# Tuning an antibody Fv against CutA, swap by swap

The target is CutA, a bacterial divalent-cation tolerance protein. The site bound by this antibody Fv spans helical surface, neighbouring strands and the loops beside them.

Target sequence: MRFVVFITVPDEETGVKIARWLVEKKLAACINIIPISKSVYIWKGKVEEHPEFLLVVKTKEKVFDMLKEEVEKIHPYTVPEIIGFEIKKSAEKYANWWDEIIPD

Starting Fv: VH: EVQLVESGGGLVQPGGSLRLSCAASGFTIGDYYMHWVRQAPGKGLEWVARIDPEEGTTRYADSVKGRFTISADTSKNTAYLQMNSLRAEDTAVYYCARVDTSGPPSPYVFDYWGQGTLVTVSS VL: DIQMTQSPSSLSASVGDRVTITCRASQDTNAPTDLLLAWYQQKPGKAPKLLIYWKNRLQSGVPSRFSGSGSGTDFTLTISSLQPEDFATYYCQQRWGDSWTFGQGTKVEIK

The predicted pose of the binder on its target:
Amino acid sequence: MRFVVFITVPDEETGVKIARWLVEKKLAACINIIPISKSVYIWKGKVEEHPEFLLVVKTKEKVFDMLKEEVEKIHPYTVPEIIGFEIKKSAEKYANWWDEIIPD
Amino acid sequence: EVQLVESGGGLVQPGGSLRLSCAASGFTIGDYYMHWVRQAPGKGLEWVARIDPEEGTTRYADSVKGRFTISADTSKNTAYLQMNSLRAEDTAVYYCARVDTSGPPSPYVFDYWGQGTLVTVSS
Amino acid sequence: DIQMTQSPSSLSASVGDRVTITCRASQDTNAPTDLLLAWYQQKPGKAPKLLIYWKNRLQSGVPSRFSGSGSGTDFTLTISSLQPEDFATYYCQQRWGDSWTFGQGTKVEIK
């Protein structure tokens, strides 16, 4: 089952390094790195805001646990955002390429 | 305000046991990973163990696996280290330290340390 | 299994000097470990105190004369103008998963 995983990181350099790490390990077919202009959250009882980066990870459900473990090893946050979404539909040629990179 | 107070150190013979306590105040240990880090006399720092008091999951350094058990009691806001089969090389000051887990942006670092308790393993 | 090697093991300096301490990690792969690097200060008989996290971010309350830098396997702590309260032992530390490795320490002494 094809999965898209969101991972939030503190800066672009970290995002690029994690993205390369995951692709080289074949835990992701492709990763987009997207600037987040501001993340807004409560931390230690106060509303905080700061910029971050989002990794949009194209992968498979069967490798999610391994992907999560690899990210947790190297992620600078104690409680990193690692959330997965099932893909219902895709353009056929793109899905075929995805399946070639990460076989079922 | 924030305090970590270690206790339970002392002199023990090789093969003996000790239980260390780390009493926390000024914060709730359920919002933190609790760690033990030790320092042999005149030596550097060595990580020993970690517990997530909320989930109960634990991790250990290879040098102590099977001999040491970390635990936590959130109702007493206290972490513990049960040390069994002690060896001379376990002689150290044992520090309790915390890692903030209260939100995603928390850096995975030891942001506060107790003052330590000395464990001496000697015949 | 990561080893952290600090250099020098000790140094003597005067108040006002610029001090540089280096730390080398044994792991030299493409691993994205730069932000897993921290620096701690320890005075005699005291617990360690966090100075720098994520390679170059100052912990709250740490004076701006402290700075961190580096990439890959080579990292540096710099004290731009040494003060009397900075005479201490400094440790680098890197995390890999739940594995925490400290350097052997660098003692900064009064000349």

The helical side includes Lys17, Trp21, Lys73 and Ile74, the strands supply Tyr41, Trp43 and Glu52, and a loop runs from His75 to Val79. Binder residues are always labelled heavy or light, and unlabelled residues are CutA's. Numbering is sequential along each chain, with no antibody scheme applied.

All structures and binding changes here are computed predictions, not measurements. Each design is compared with the current lead, initially the starting Fv.

## Design 1: heavy P104Y and light N30S

With heavy P104Y and light N30S engineered in, CutA is predicted to find the Fv about as tight a partner as before. Heavy Pro104, in CDR-H3, only grazes Tyr77 and Val79. The tyrosine reaches further, hydrogen bonding to Thr8 and Glu52 and lying against Tyr41 and Tyr77. In CDR-L1, light Ser30 rests on Trp21, which the asparagine hardly reached. The added contacts bring no clear predicted benefit, and neither swap is kept.

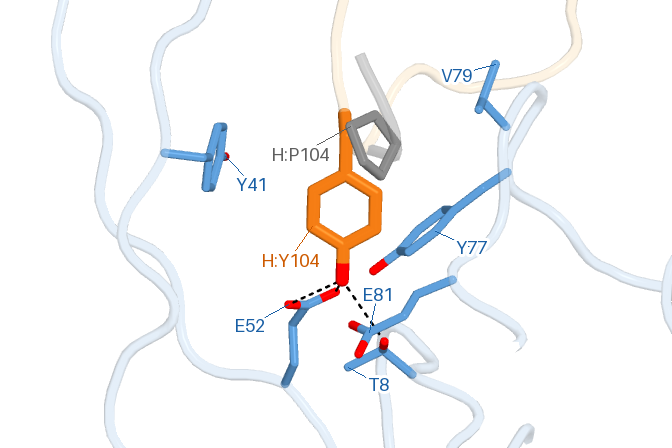
Heavy P104Y, old side chain gray and new one orange, with target residues including Thr8, Tyr41, Glu52 and Tyr77 in blue. Only one of the repeated predictions is pictured each time, with dashes for its possible hydrogen bonds; the description keeps to bonds found in a majority of the models.

## Design 2: heavy P107K and light L36N

Due to heavy P107K and light L36N, the modelled interaction is greatly reinforced. Light Leu36 in CDR-L1 leans on Ile74, whereas asparagine hydrogen bonds to that residue's backbone. In CDR-H3, heavy Lys107 gives up the proline's backbone hydrogen bond to Thr78 and only skims the loop.

Elsewhere, heavy Tyr32 gains a hydrogen bond to Lys44 and light Leu35 meets Ile18 and Ile74, while heavy Tyr33 and heavy Ser106 lose contacts. An amide plausibly suits exposed backbone better than leucine does, and removing a proline may let CDR-H3 resettle, but the credit cannot be divided. Both swaps enter the current lead.

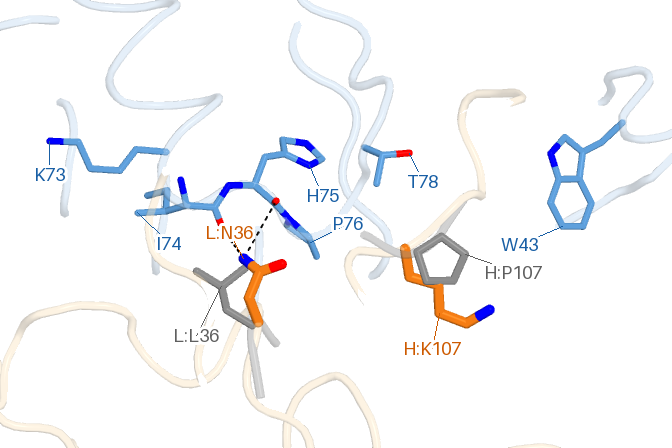
Light L36N and heavy P107K, with target Trp43, Lys73, Ile74, His75, Pro76 and Thr78.

## Design 3: heavy P105R

The heavy P105R variant's predicted binding is stronger than that of the current lead. The proline sits against Tyr41 and Trp43. Arginine keeps the Tyr41 contact, extends to Tyr77 and forms a salt bridge with Glu52, while heavy Pro104 also settles onto Tyr41. A long, positive side chain seems well suited to an acid flanked by aromatic rings. This swap is carried forward.

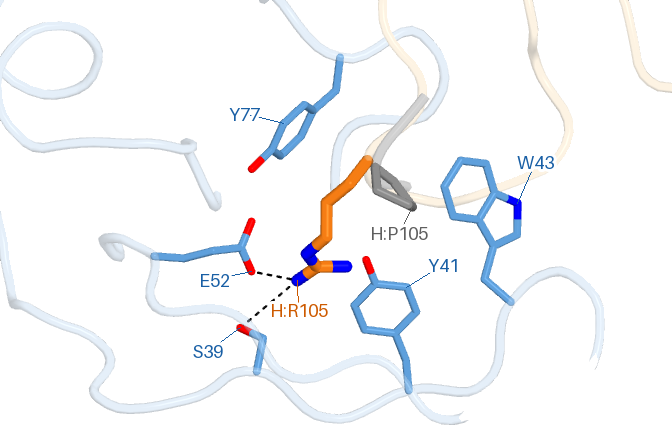
Heavy P105R, with target Tyr41, Trp43, Glu52 and Tyr77.

## Design 4: heavy R105Q and light R95Q

In the variant with heavy R105Q and light R95Q, predicted recognition of CutA is far poorer. Heavy Gln105 hydrogen bonds to Tyr41 and Glu52 but cannot form the salt bridge. Light Arg95, in CDR-L3, hydrogen bonds to the backbone of Glu72, Lys73 and His75, whereas glutamine merely brushes Lys73. Light Asn36 also loses its hold on the target backbone.

Carbonyls at the end of a helix generally welcome a positive donor, so either arginine could account for much of the drop. Both stay in the current lead.

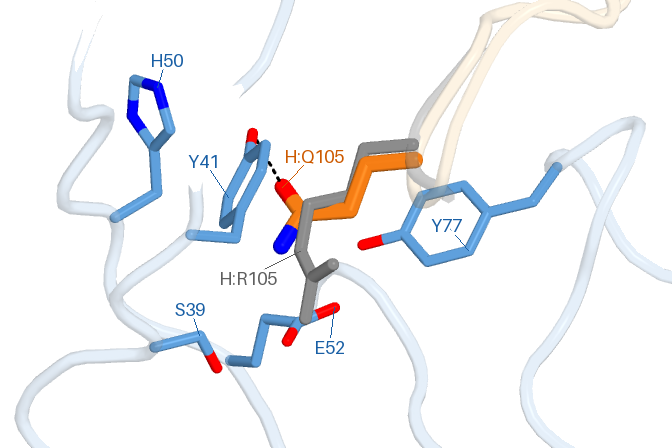
Heavy R105Q, with target Tyr41, His50, Glu52 and Tyr77.

## Design 5: light G97E

What light G97E does, basically, is sharply reduce predicted binding. This CDR-L3 position keeps its backbone hydrogen bond with Lys73, and the glutamate adds contact with that lysine. However, light Trp96 comes off Lys73, light Asn36 loses its bond to His75, and heavy Arg105 fits less closely against Glu52. Glycine may allow a loop shape that a side chain disturbs, although the contacts do not establish that. The swap is dropped.

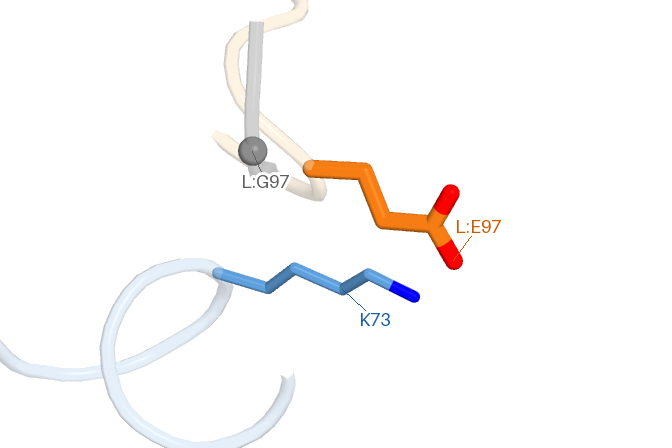
Light G97E, with target Lys73.

## Design 6: heavy Y108H and light L35I

Quick pass on heavy Y108H with light L35I: the pair is predicted to help binding. Heavy Tyr108 in CDR-H3 lies against Tyr77 and Thr78. Histidine retains both, adds Pro76 and hydrogen bonds to the Tyr77 backbone. Light Ile35 keeps the leucine's contacts with Thr14 and Ile74, trading Ile18 for Lys17 and Pro76. A closer fit around Pro76 is a reasonable explanation, from either swap or both. The pair joins the current lead.

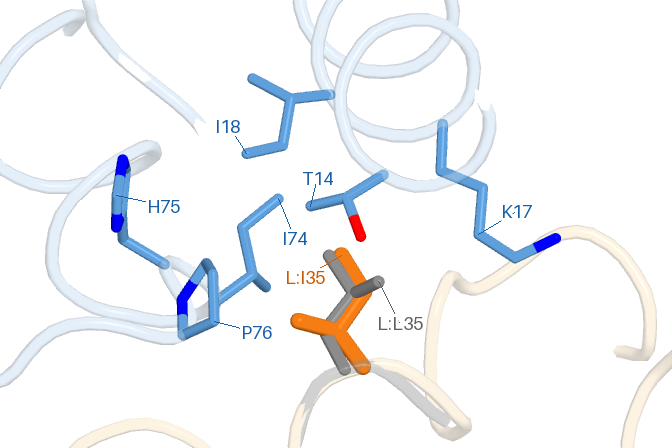
Light L35I, with target Thr14, Lys17, Ile18, Ile74 and Pro76.

## Design 7: light W96Y

If light W96Y is introduced, CutA is expected to find the Fv an essentially unchanged partner. The CDR-L3 tryptophan covers Trp21, Lys73 and Ile74. Tyrosine loses Trp21, and light Ile35 slips off Ile74. A smaller aromatic ring appears sufficient here, but it offers no advantage, so the tryptophan stays.

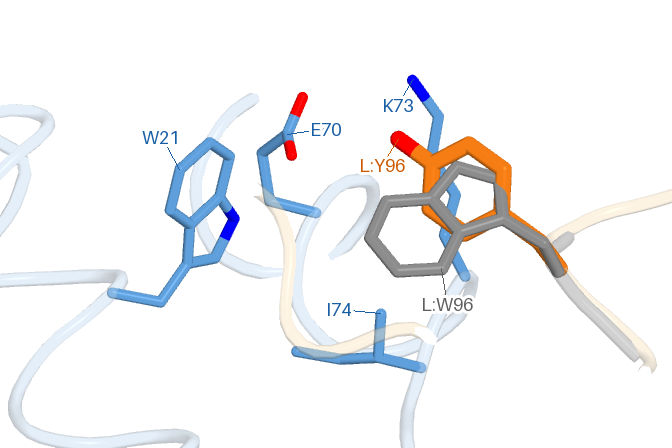
Light W96Y, with target Trp21, Lys73 and Ile74.

## Design 8: heavy P104V and light K55Q

Due to heavy P104V and light K55Q, the computed interaction is undermined. Valine rests on Tyr41 just as the proline does. In CDR-L2, light Lys55 forms a salt bridge with Glu13 while sitting near the positive Lys17, and glutamine removes both the attraction and the repulsion. The lost bridge may matter more, though losing the proline's rigidity could also contribute. Neither swap is kept.

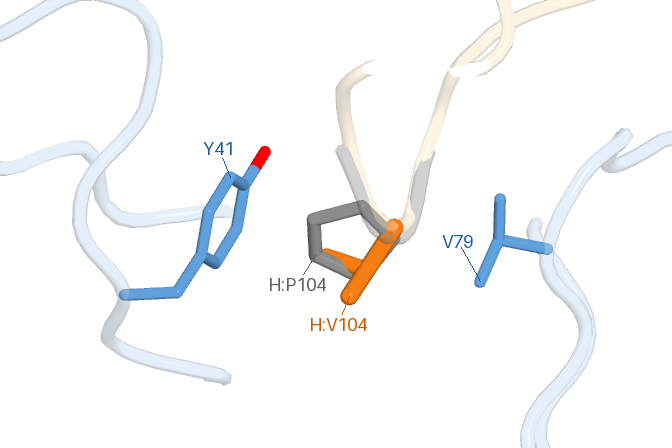
Heavy P104V, with target Tyr41 and Val79.

## Design 9: light R95T and light W96Q

For the variant with light R95T and light W96Q, modelled binding is weaker than that of the current lead. Threonine loses the arginine's hydrogen bonds to the backbone of Glu72, Lys73 and His75. Light Gln96 still meets Lys73 and Ile74 but leaves Trp21. Since design 7 tolerates losing that Trp21 contact, suspicion falls on the missing arginine, although the aromatic ring may count too. Both swaps are discarded.

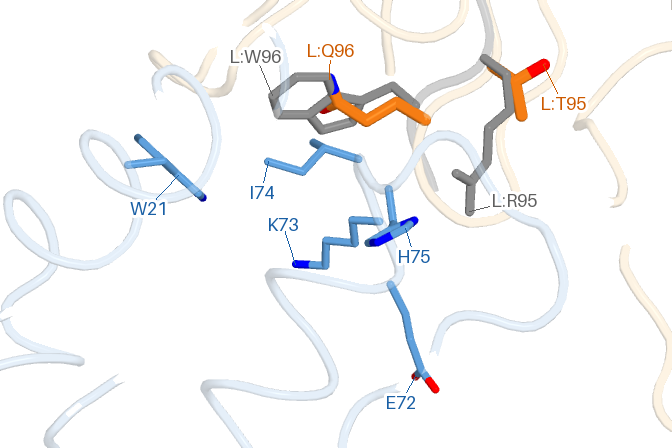
Light R95T and light W96Q, with target Trp21, Glu72, Lys73, Ile74 and His75.

## Design 10: heavy S106A and light W54D

With heavy S106A and light W54D, predicted recognition is poorer. Heavy Ala106 preserves the serine's backbone hydrogen bond with Thr78 and adds contact with Trp43. Light Trp54 in CDR-L2 spreads across Pro10, Pro76 and Tyr77, while aspartate scarcely reaches Pro76. Light Asn36 also loses its bond to His75. A small acid is probably a poor match for this patch of rings, but its effect is not isolated. The current lead stands.

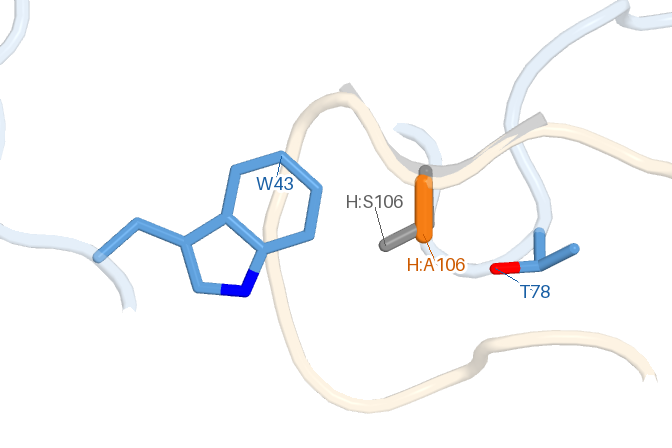
Heavy S106A, with target Trp43 and Thr78.

## Design 11: heavy R105G and heavy S106A

What heavy R105G and heavy S106A do together is reduce expected binding. In the current lead, heavy Arg105 lies along Tyr41 and His50, pairs with Glu52 and hydrogen bonds to Tyr77. Glycine gives up nearly all of this, and heavy His108 no longer rests on Tyr77. The alanine again keeps the Thr78 bond and touches Trp43. The result fits the value of arginine seen in design 3, and neither swap is retained.

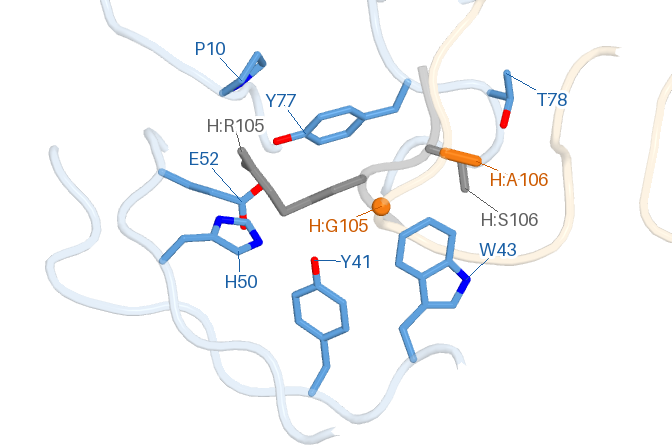
Heavy R105G and heavy S106A, with target Tyr41, Trp43, His50, Glu52, Tyr77 and Thr78.

## Design 12: heavy V99L and light R57M

Quick pass on heavy V99L with light R57M: it seems to hurt modelled binding. In CDR-H3, leucine makes fuller contact with Thr78 than valine manages. In CDR-L2, methionine loses the arginine's salt bridge with Asp11 and finds no lasting partner. The lost charge pair may outweigh the added packing. Both swaps are left behind.

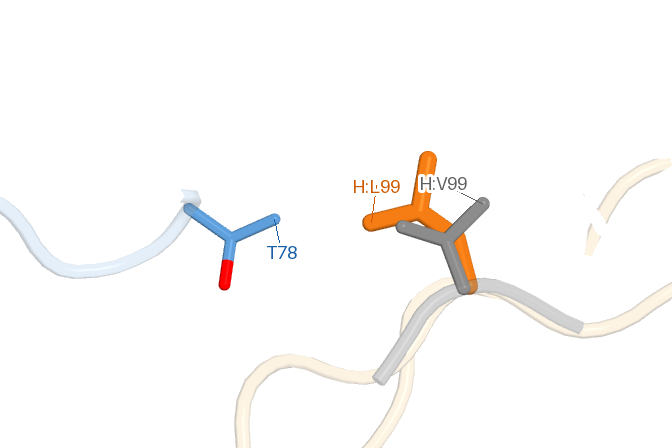
Heavy V99L, with target Thr78.

## Design 13: heavy S106A and light I35V

With heavy S106A and light I35V built in, the Fv is predicted to be a looser partner. The alanine behaves as before. The shorter light Val35 keeps Thr14 but loses Lys17, Ile74 and Pro76. Hydrogen bonds from light Asn36 to His75 and from light Arg95 to Glu72 also disappear. Valine probably underfills this spot, though heavy S106A is never tested alone and may carry its own cost. The current lead is unchanged.

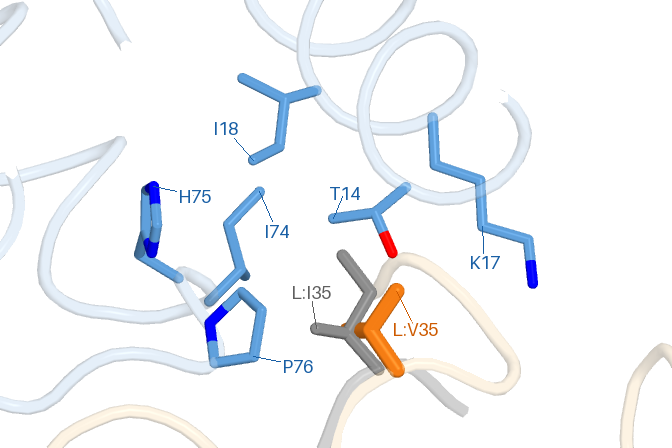
Light I35V, with target Thr14, Lys17, Ile74 and Pro76.

## Design 14: heavy G103S and light D34G

After heavy G103S and light D34G, the predicted interaction is largely undisturbed. Heavy Ser103 presses against Trp43, which the glycine only skims, while heavy Ser102 loses its hydrogen bond to that residue. Removing light Asp34 from CDR-L1 sacrifices a salt bridge with Lys17, but also takes a negative charge away from Glu13, and light Thr33 gains a backbone hydrogen bond to Lys17. These effects may cancel. Neither swap is adopted.

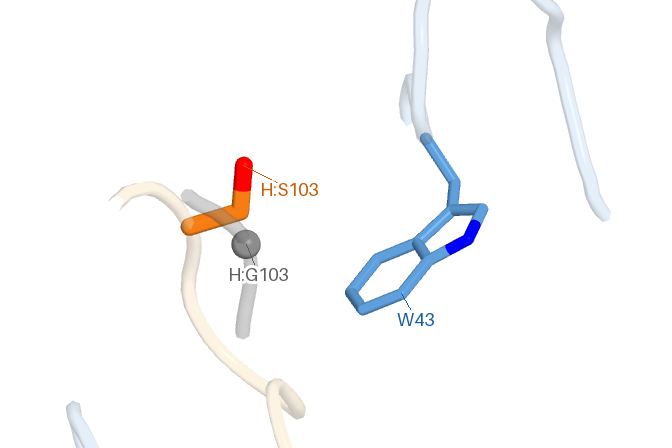
Heavy G103S, with target Trp43.

## Design 15: heavy S102N and light G97D

The variant with heavy S102N and light G97D has far weaker predicted binding than the current lead. The serine's hydrogen bond to Trp43 gives way to a backbone one from heavy Asn102. Light Asp97 keeps the backbone bond with Lys73 and leans on that residue, while light Asn36 loses its bond to His75. These small shifts hardly explain so large a drop, but the parallel with design 5 points to the glycine's replacement. Both swaps are rejected.

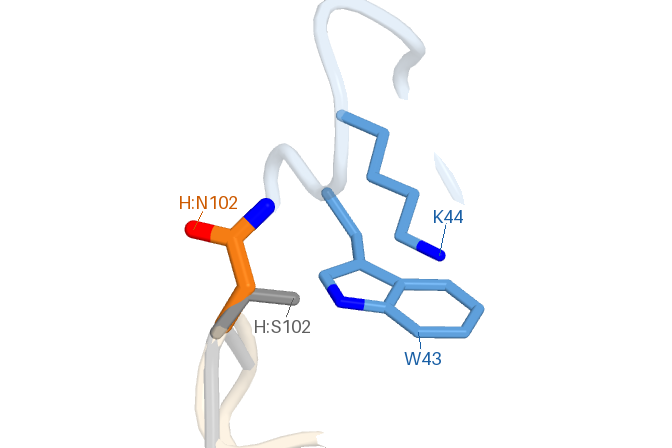
Heavy S102N, with target Trp43 and Lys44.

## The final design

The best design overall is design 6, which carries heavy P105R, P107K and Y108H with light L35I and L36N. It is predicted to bind far better than the starting Fv, and its interface is modelled with confidence.

Final Fv: VH: EVQLVESGGGLVQPGGSLRLSCAASGFTIGDYYMHWVRQAPGKGLEWVARIDPEEGTTRYADSVKGRFTISADTSKNTAYLQMNSLRAEDTAVYYCARVDTSGPRSKHVFDYWGQGTLVTVSS VL: DIQMTQSPSSLSASVGDRVTITCRASQDTNAPTDINLAWYQQKPGKAPKLLIYWKNRLQSGVPSRFSGSGSGTDFTLTISSLQPEDFATYYCQQRWGDSWTFGQGTKVEIK

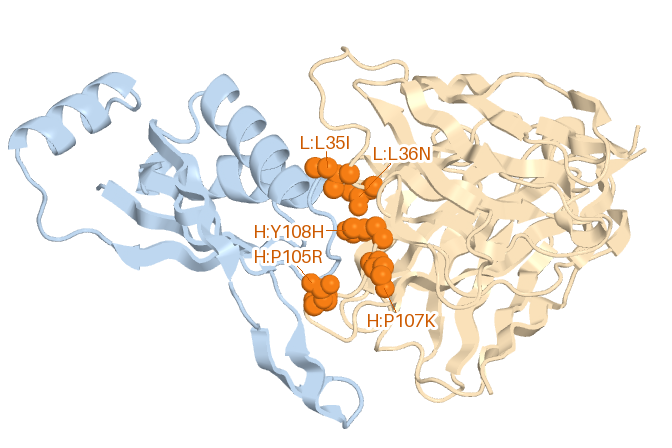
The final complex, with CutA pale blue, the Fv pale orange and side chains that differ from the start as orange spheres.

## What CutA wants from a binder

On the heavy chain, the predictions most clearly favor Arg105, which reaches the target's Glu52 past aromatic rings. Heavy His108 and the backbone of heavy Ser106 hold the loop at Tyr77 and Thr78. Heavy Lys107 belongs to a favorable pair of swaps but makes little direct contact.

On the light chain, they favor hydrogen bond donors, light Asn36 and light Arg95, facing the backbone from Glu72 to His75. Light Ile35 and light Trp54 supply nonpolar bulk around Pro76, and light Lys55 and light Arg57 offer positive charge to Glu13 and Asp11. These preferences are inferred from paired swaps. Light position 96 accepts either tryptophan or tyrosine.

The predictions argue against replacing light Gly97 with an acid, even beside Lys73. They also suggest avoiding neutral substitutes for the interface arginines and smaller side chains at light positions 35 and 54.